The target was a topoisomerase from Candidatus Thermoplasmatota, or possibly one domain of it. Its site brought together the N-terminus and the helices and loops near the C-terminus.

Target sequence: MNIEESLDVVEQTIQELIIRNHTIPIIVEGKKDKISLQNLGIKGEIIIYNKGKSLTDFCDWIAKSNAEVIILTDWDRRGGMLCHRMMELFNGRVAYDTAFREIFAKHTMIKTVEGMDSWLQTMNKMIDQ

Starting minibinder, 69 residues: SMIDPLLAMMLKLMEEGGMSREDRIDMLQAVWDFVEENDLLDDDSDDNFLKIAQFIVDKFEEWKRKQKQ

This is the structural model for those sequences.
Amino acid sequence: MNIEESLDVVEQTIQELIIRNHTIPIIVEGKKDKISLQNLGIKGEIIIYNKGKSLTDFCDWIAKSNAEVIILTDWDRRGGMLCHRMMELFNGRVAYDTAFREIFAKHTMIKTVEGMDSWLQTMNKMIDQ
Amino acid sequence: SMIDPLLAMMLKLMEEGGMSREDRIDMLQAVWDFVEENDLLDDDSDDNFLKIAQFIVDKFEEWKRKQKQ
């Protein structure tokens, strides 16, 4: 994949995510993921997975107030397993969108949402001068 | 994540060398291809870190040699 093309795709995807997030909450694994997204311009609702609940209880809680969610867990092995379990628990109850996660996994050199802000800043420094 | 210090090292070399935009993109593309072709980010092993770091240094030194020609 061409680096400049991948960077353009990631930047465009972030803009689309900002727009979708005006009305659709994003689920992330932790506080540092939320901070990274906020630094990228995300201003809507970001829900942090609460490890004090079982995953079933967490997803039940989400389903009470939300018809659709964006799942944006990390795209390492653990984050992928968590994403798939959330999809299983939401199926038939909550519309879930994993497309943003899939695009970031394909077009970045990182495995985490937390790393997105720093990675993009460094890439832009290398390429945009 | 091990990628952050590797990117920082690459950026430092590019700045110290005064590399043009085109050369920086070529170097970054080569590093990305090397990492991707060898699945070097599947884990954070010291071996993978050193392989990427060595490749970055090798590409920078190759670029430097071409500047003297």
């Amino acid at each position: 994949m061409n680096i400049e093309e991948s960077l353009d795709v990631v930047e465009q995807t972030i803009q689309e995510l900002i727009i979708r997030n005006h009305t659709i909450p994003i689920i992330v694994e932790g506080k540092k993921d939320k901070i990274s997204l906020q630094n990228l311009g995300i201003k809507g609702e970001i829900i942090i997975y609460n490890k004090g609940k079982s995953l079933t209880d967490f997803c039940d809680w989400i389903a009470k107030s939300n018809a659709e969610v964006i799942i944006l867990t990390d795209w390492d092995r653990r984050g992928g397993m968590l994403c798939h379990r959330m999809m299983e628990l939401f199926n038939g109850r909550v519309a879930y969108d994993t497309a943003f996660r899939e695009i970031f996994a394909k077009h970045t050199m990182i495995k985490t949402v937390e790393g997105m802000d720093s990675w993009l800043q460094t890439m832009n420094k290398m390429i945009d001068q | 994540s091990m990628i952050d210090p590797l990117l920082a090292m690459m950026l430092k070399l590019m700045e110290e060398g005064g590399m043009s935009r085109e050369d920086r993109i070529d170097m970054l593309q080569a590093v990305w291809d090397f990492v991707e072709e060898n699945d070097l980010l599947d884990d954070d092993s010291d071996d993978n870190f050193l392989k990427i770091a060595q490749f970055i240094v090798d590409k920078f030194e190759e670029w430097k040699r071409k500047q003297k020609q």

The binder's first helix lay against target M109, T122, K125 and M126. Its second helix covered hydrophobic target residues, including I3, M123, M126 and I127, and made polar contacts with target E4 and the backbone near both termini. All structures and outcomes here are predictions, and none was tested experimentally.

## Variant 1: L28I

L28I, in the second helix, was a probable improvement. Leucine had rested against target I3, M123 and M126, and isoleucine kept those partners while also reaching I127. Moving the side chain's branch point may have given a closer fit to this hydrophobic patch. The variant became the incumbent, the design on which further changes were made.

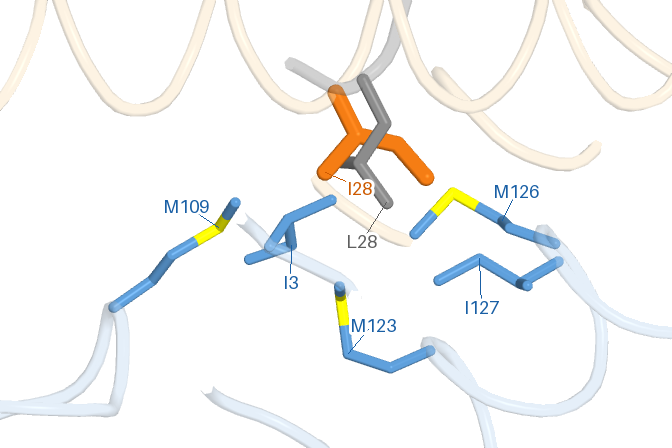
L28I, with the old side chain in gray, the new one in orange, and target I3, M109, M123, M126 and I127 in blue. Each close-up shows one of several predicted models, with close polar atoms joined by dashes; the description keeps to bonds found in a majority of the models.

## Variant 2: D44E

The D44E variant's engagement with the target likely remained steady. Neither acid made lasting contact with the target from this loop position, so the extra length apparently had nothing to act on. The change was not kept.

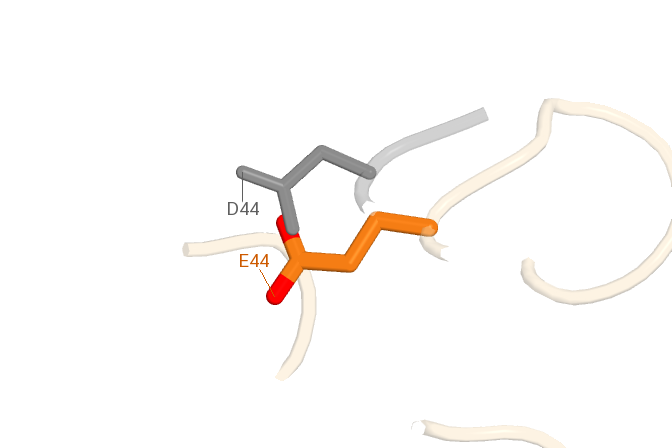
D44E, with no target residue near enough to draw.

## Variant 3: E15D

Predicted affinity for the E15D variant stayed about the same, and the incumbent stood. Both acids only grazed target Q129 from the first helix. Binder R24 lost its hydrogen bond to the target's I127 backbone, suggesting that this particular bond was dispensable.

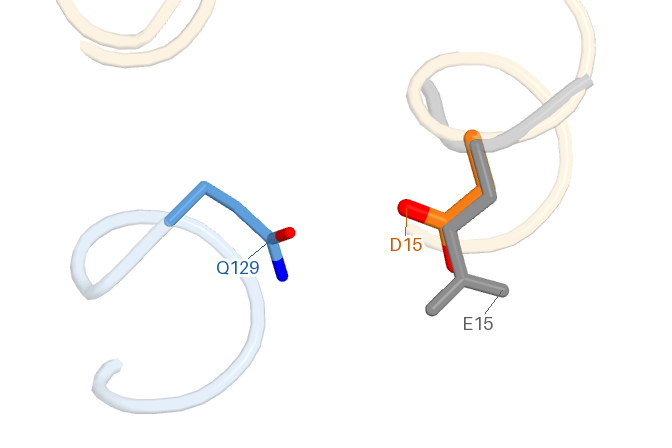
E15D beside target Q129.

## Variant 4: R24Q and I25Y

R24Q with I25Y, both in the second helix, was a probable severe impairment. Binder R24 had hydrogen-bonded to the backbone of target M126, I127 and Q129, while I25 lay against target E4 and I127. The variant could not be placed reliably, so its contacts were unknown. Losing arginine's reach or adding a bulky ring could each have been responsible.

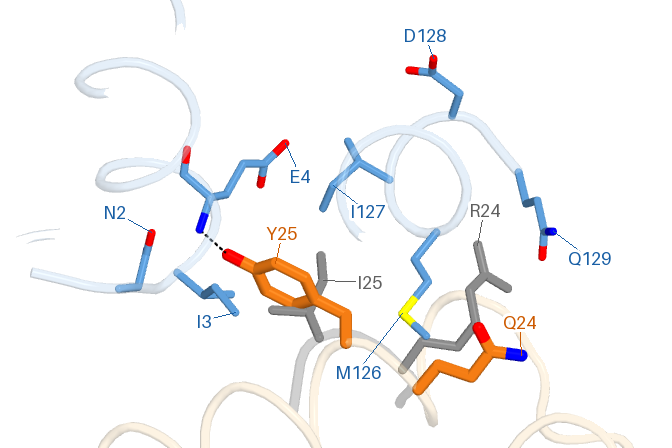
R24Q and I25Y near target I3, E4, M126, I127 and Q129.

## Variant 5: E15P

Engagement likely held steady with E15P, which was not adopted. Proline, like glutamate, only brushed target Q129, while binder R21 traded its contacts with target I127 for a salt bridge to D128. Proline often disrupts helices, but this peripheral position seemed to tolerate it.

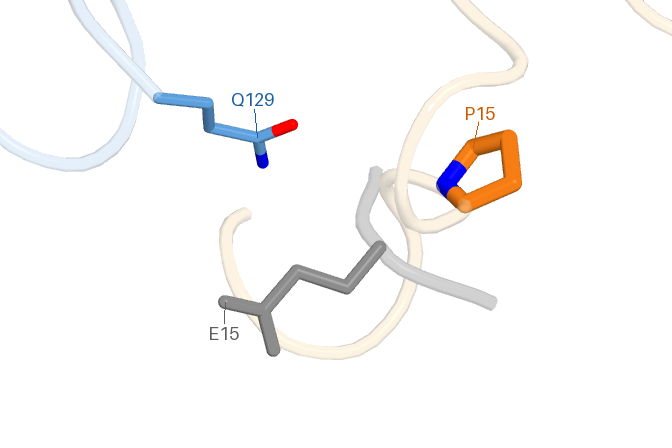
E15P beside target Q129.

## Variant 6: I28V and Q29Y

Predicted affinity went down sharply for I28V with Q29Y. The smaller valine no longer reached target I127. Tyrosine spread over target M1, N2 and I3, keeping glutamine's hydrogen bond to the I3 backbone but losing the one to M1. An underfilled hydrophobic patch or excess bulk at the target's N-terminus could explain the drop.

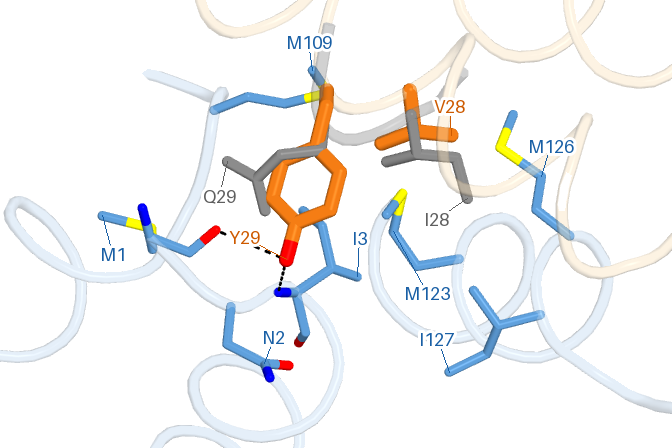
I28V and Q29Y among target M1, N2, I3, M123, M126 and I127.

## Variant 7: I25R and I28M

I25R with I28M was a probable large setback. Arginine kept isoleucine's partners and added a salt bridge to target E4, while methionine gained target M109 and lost I127. Long, flexible side chains may have fitted here less well than compact, branched ones, although neither change was tested alone.

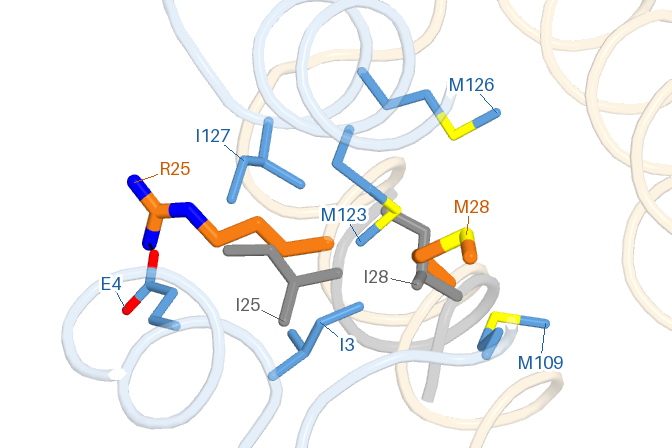
I25R and I28M near target I3, E4, M109 and I127.

## Variant 8: L7F and I28E

With L7F and I28E, engagement likely faded drastically. In the incumbent, L7 of the first helix touched target W119, and I28 sat among target I3, M123, M126 and I127. No trustworthy arrangement emerged for the variant. Burying a charge in that patch was a plausible cause, though the phenylalanine may have contributed.

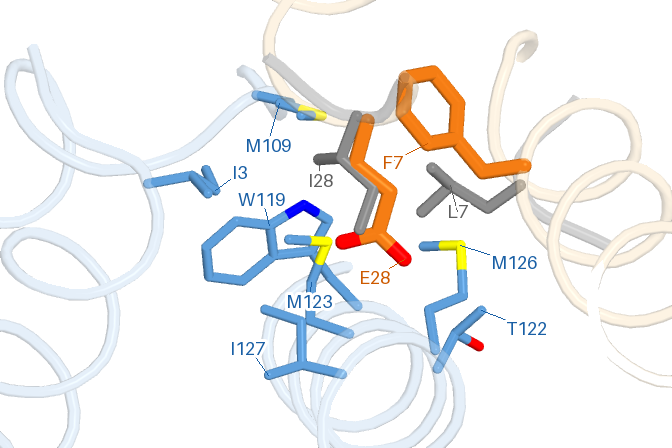
L7F and I28E laid onto the earlier design's pose, with target I3, W119, M123, M126 and I127.

## Variant 9: R21K and I28L

Predicted affinity went down for R21K with I28L. In the second helix, R21 had formed a salt bridge with target E4 and a hydrogen bond to the I127 backbone, whereas lysine scarcely reached either. Leucine gave up position 28's contact with target I127. Because this undid the earlier gain, the reversion alone might explain the decline.

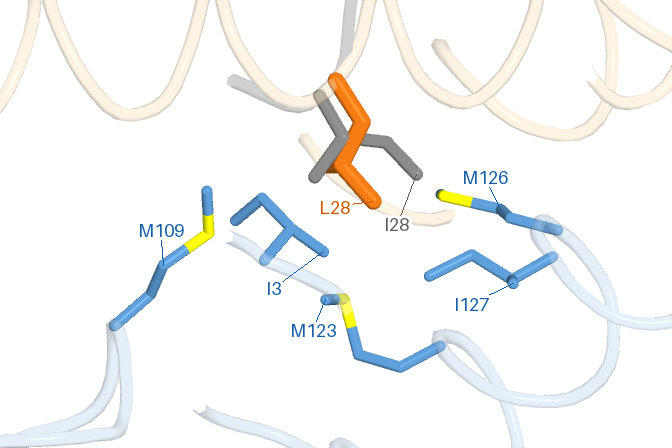
I28L among target I3, M109, M123, M126 and I127.

## Variant 10: I3M and R21V

I3M with R21V was a probable wash and was not carried forward. Binder position 3, in the first helix, shifted from target I110 to M109. Valine still touched target I127 but lost arginine's salt bridge and hydrogen bond. Those polar contacts seemed inessential, unless the methionine compensated.

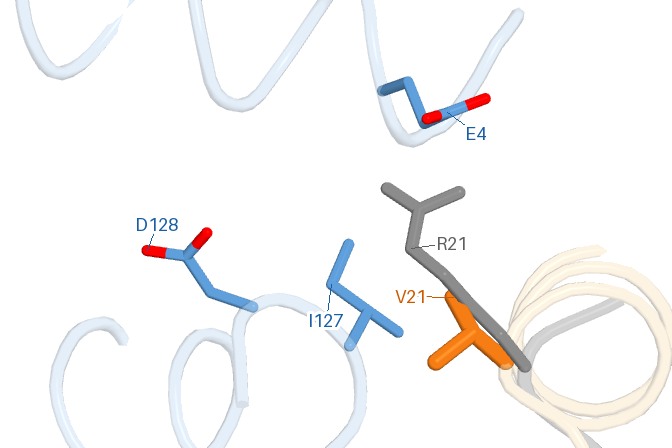
R21V near target E4, I127 and D128.

## Variant 11: L7V and R21Y

Engagement likely weakened greatly with L7V and R21Y. Valine touched target T122 where leucine had touched W119. Tyrosine replaced the salt bridge to target E4 with a hydrogen bond and lay against I127 and Q129, while binder I28 lost target I127. The ring may have disturbed its neighbors, or valine may have been too short.

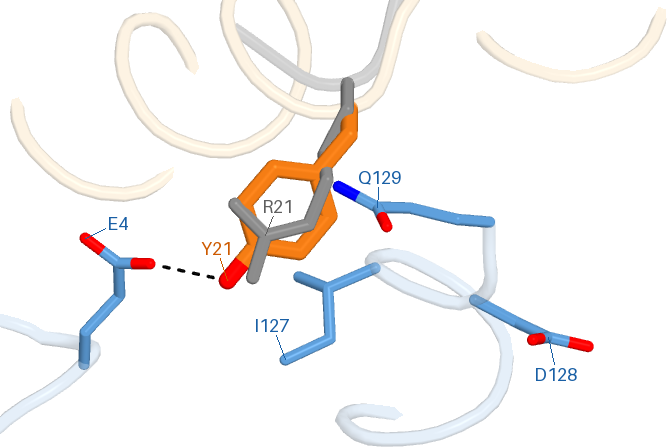
R21Y near target E4, I127, D128 and Q129.

## Variant 12: L7Y

L7Y was a probable impairment. Tyrosine kept leucine's contact with target W119 and also reached M109, hydrogen-bonding to its backbone. Binder R24 lost its bond to target I127, but that had also happened in neutral variants, so the contacts did not explain the result.

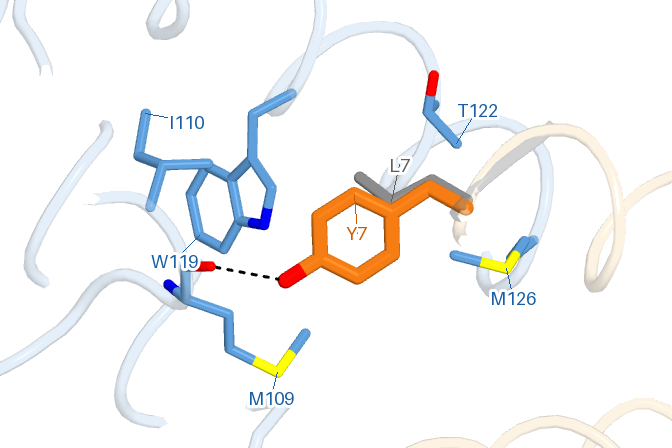
L7Y among target M109, I110, W119, T122 and M126.

## Variant 13: D4Y and I25K

Predicted affinity fell steeply for D4Y with I25K. In the first helix, aspartate had hardly met target S118, whereas tyrosine contacted I110, G115, S118 and W119. Binder L7 lost target W119, and lysine added a salt bridge to target E4. As with I25R, a long cation may have suited the spot beside target I127 poorly, but the tyrosine could also have been responsible.

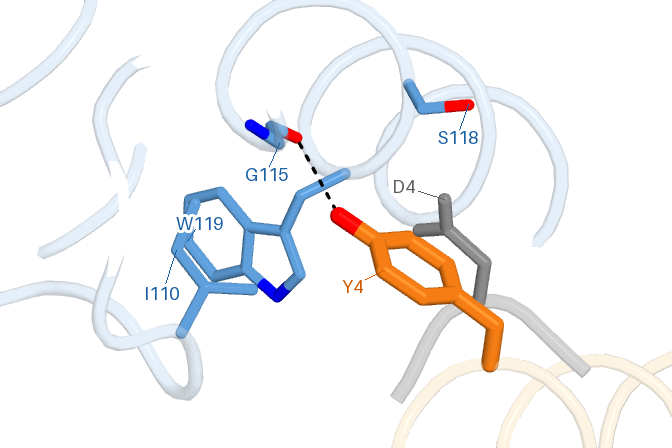
D4Y near target I110, G115, S118 and W119.

## Variant 14: D4M and A8Y

D4M with A8Y was a probable improvement and became the incumbent. Methionine settled against target S118 and W119, where aspartate had only skimmed S118. Tyrosine reached target T122 from a position that had lacked steady contact, and binder L7 gained target M109. Together, the changes seemed to broaden the first helix's nonpolar contact face.

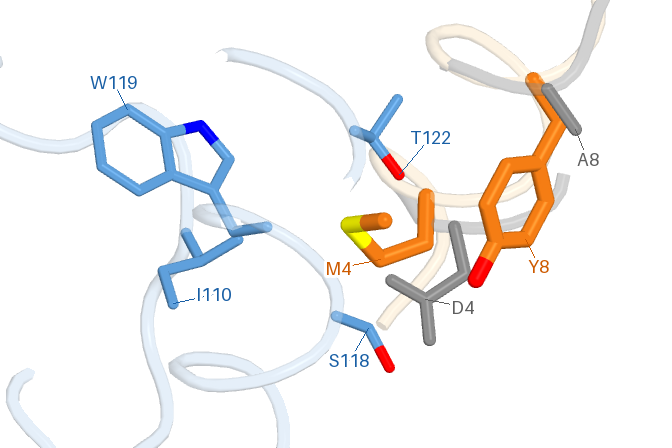
D4M and A8Y with target I110, S118, W119 and T122.

## Variant 15: Y8N and R24I

Engagement likely faded markedly with Y8N and R24I. Asparagine retained little of tyrosine's contact with target T122. Isoleucine still touched target M126, but its side chain could not donate arginine's hydrogen bonds to the target backbone, and binder M10 lost target M126. Either change could have mattered.

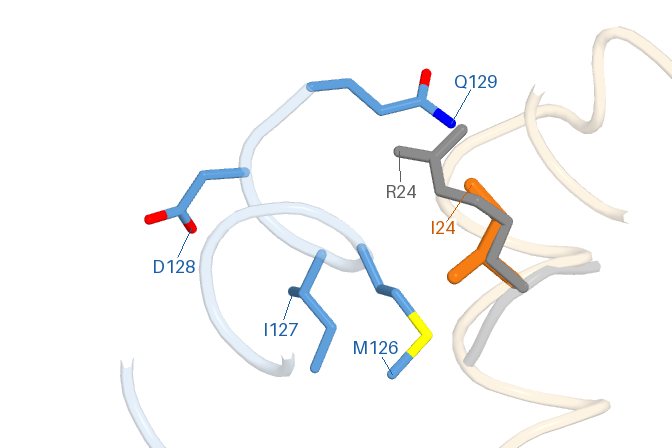
R24I near target M126, I127, D128 and Q129.

## Variant 16: I25V and Q29N

Predicted affinity went up for I25V with Q29N, making this the incumbent. Valine preserved the contacts with target E4 and I127. Asparagine kept the hydrogen bond to the target's I3 backbone and nestled against N2 and I3, while binder D33 took over bonding to the target's M1 backbone. The shorter pair may have let the second helix seat more comfortably.

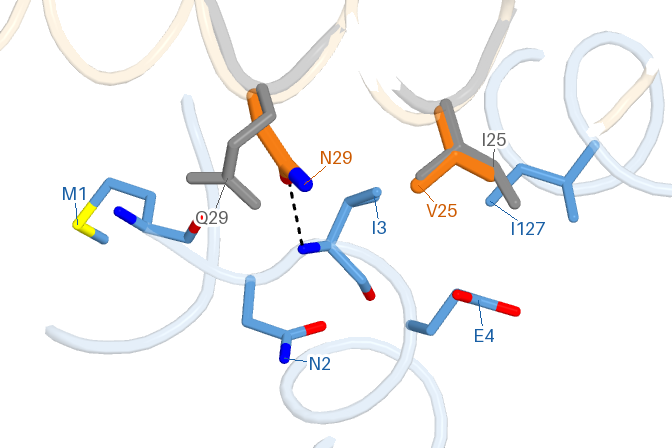
I25V and Q29N with target M1, N2, I3, E4 and I127.

## Variant 17: Y8H

Y8H was a probable wash, so tyrosine stayed. Histidine maintained the contact with target T122 and added a hydrogen bond to it. Either ring appeared adequate, and the new bond may only have repaid the cost of displacing water.

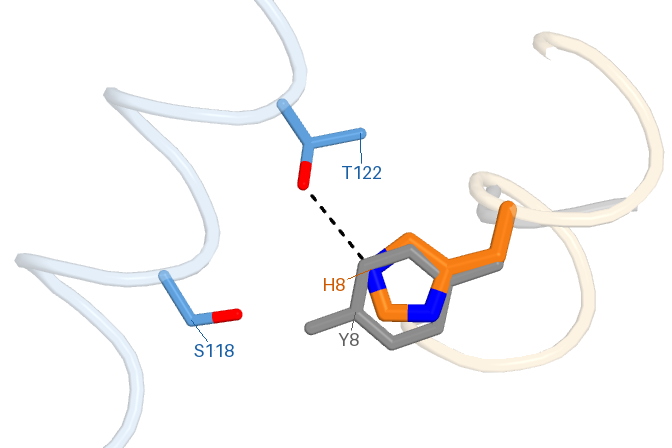
Y8H beside target S118 and T122.

## Variant 18: M10I and W32D

Engagement likely dropped sharply with M10I and W32D. Isoleucine kept methionine's contact with target M126. Tryptophan, in the second helix, had spanned target M1, I3, S6, H107, T108 and M109, whereas aspartate reached only M1 and M109. Replacing that broad ring with a small charged group was the likelier cause, though it was not isolated.

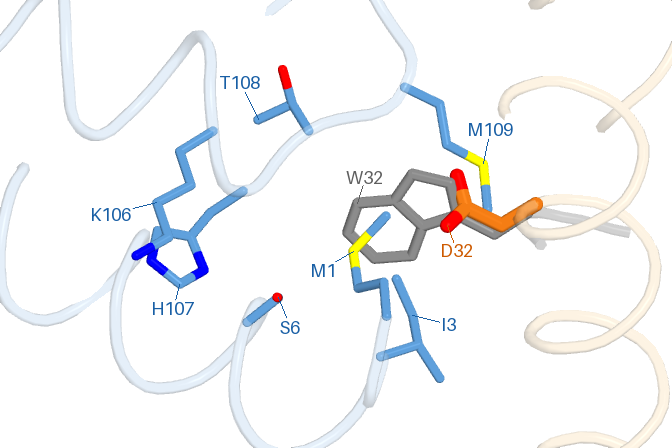
W32D among target M1, I3, S6, H107, T108 and M109.

## The final design

The best design was variant 16, which carried D4M, A8Y, I25V, L28I and Q29N. It was predicted to bind far better than the starting design, and its interface was modelled with confidence.

Final sequence: SMIMPLLYMMLKLMEEGGMSREDRVDMINAVWDFVEENDLLDDDSDDNFLKIAQFIVDKFEEWKRKQKQ

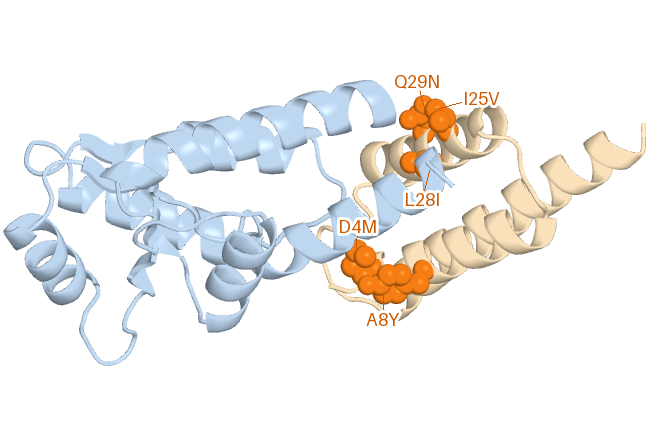
The final complex, with the target in pale blue, the binder in pale orange and side chains that differ from the start as orange spheres.

## What the predictions favored

In the binder's second helix, the predictions favored compact, branched hydrophobic residues: I28 against target I3, M126 and I127, and V25 beside target E4 and I127. Around them, the broad ring of W32 bridged the target's N-terminus and its H107 to M109 stretch. Binder R24 hydrogen-bonded to the target's C-terminal backbone, and the short polar N29 and D33 to its N-terminal backbone.

In the first helix, they favored a largely nonpolar face, with M4 on target S118 and W119, leucine at position 7, and a ring at position 8 on target T122. Binder M10, L11 and M14 surrounded target M126. Binder positions 15 and 44 were indifferent to the changes tried.

The predictions argued against tyrosine at binder position 7, long or bulky residues at 25, and replacing I28, R24 or W32, though most of that evidence came from paired changes. Shape fit appeared to count for more than an added salt bridge or hydrogen bond.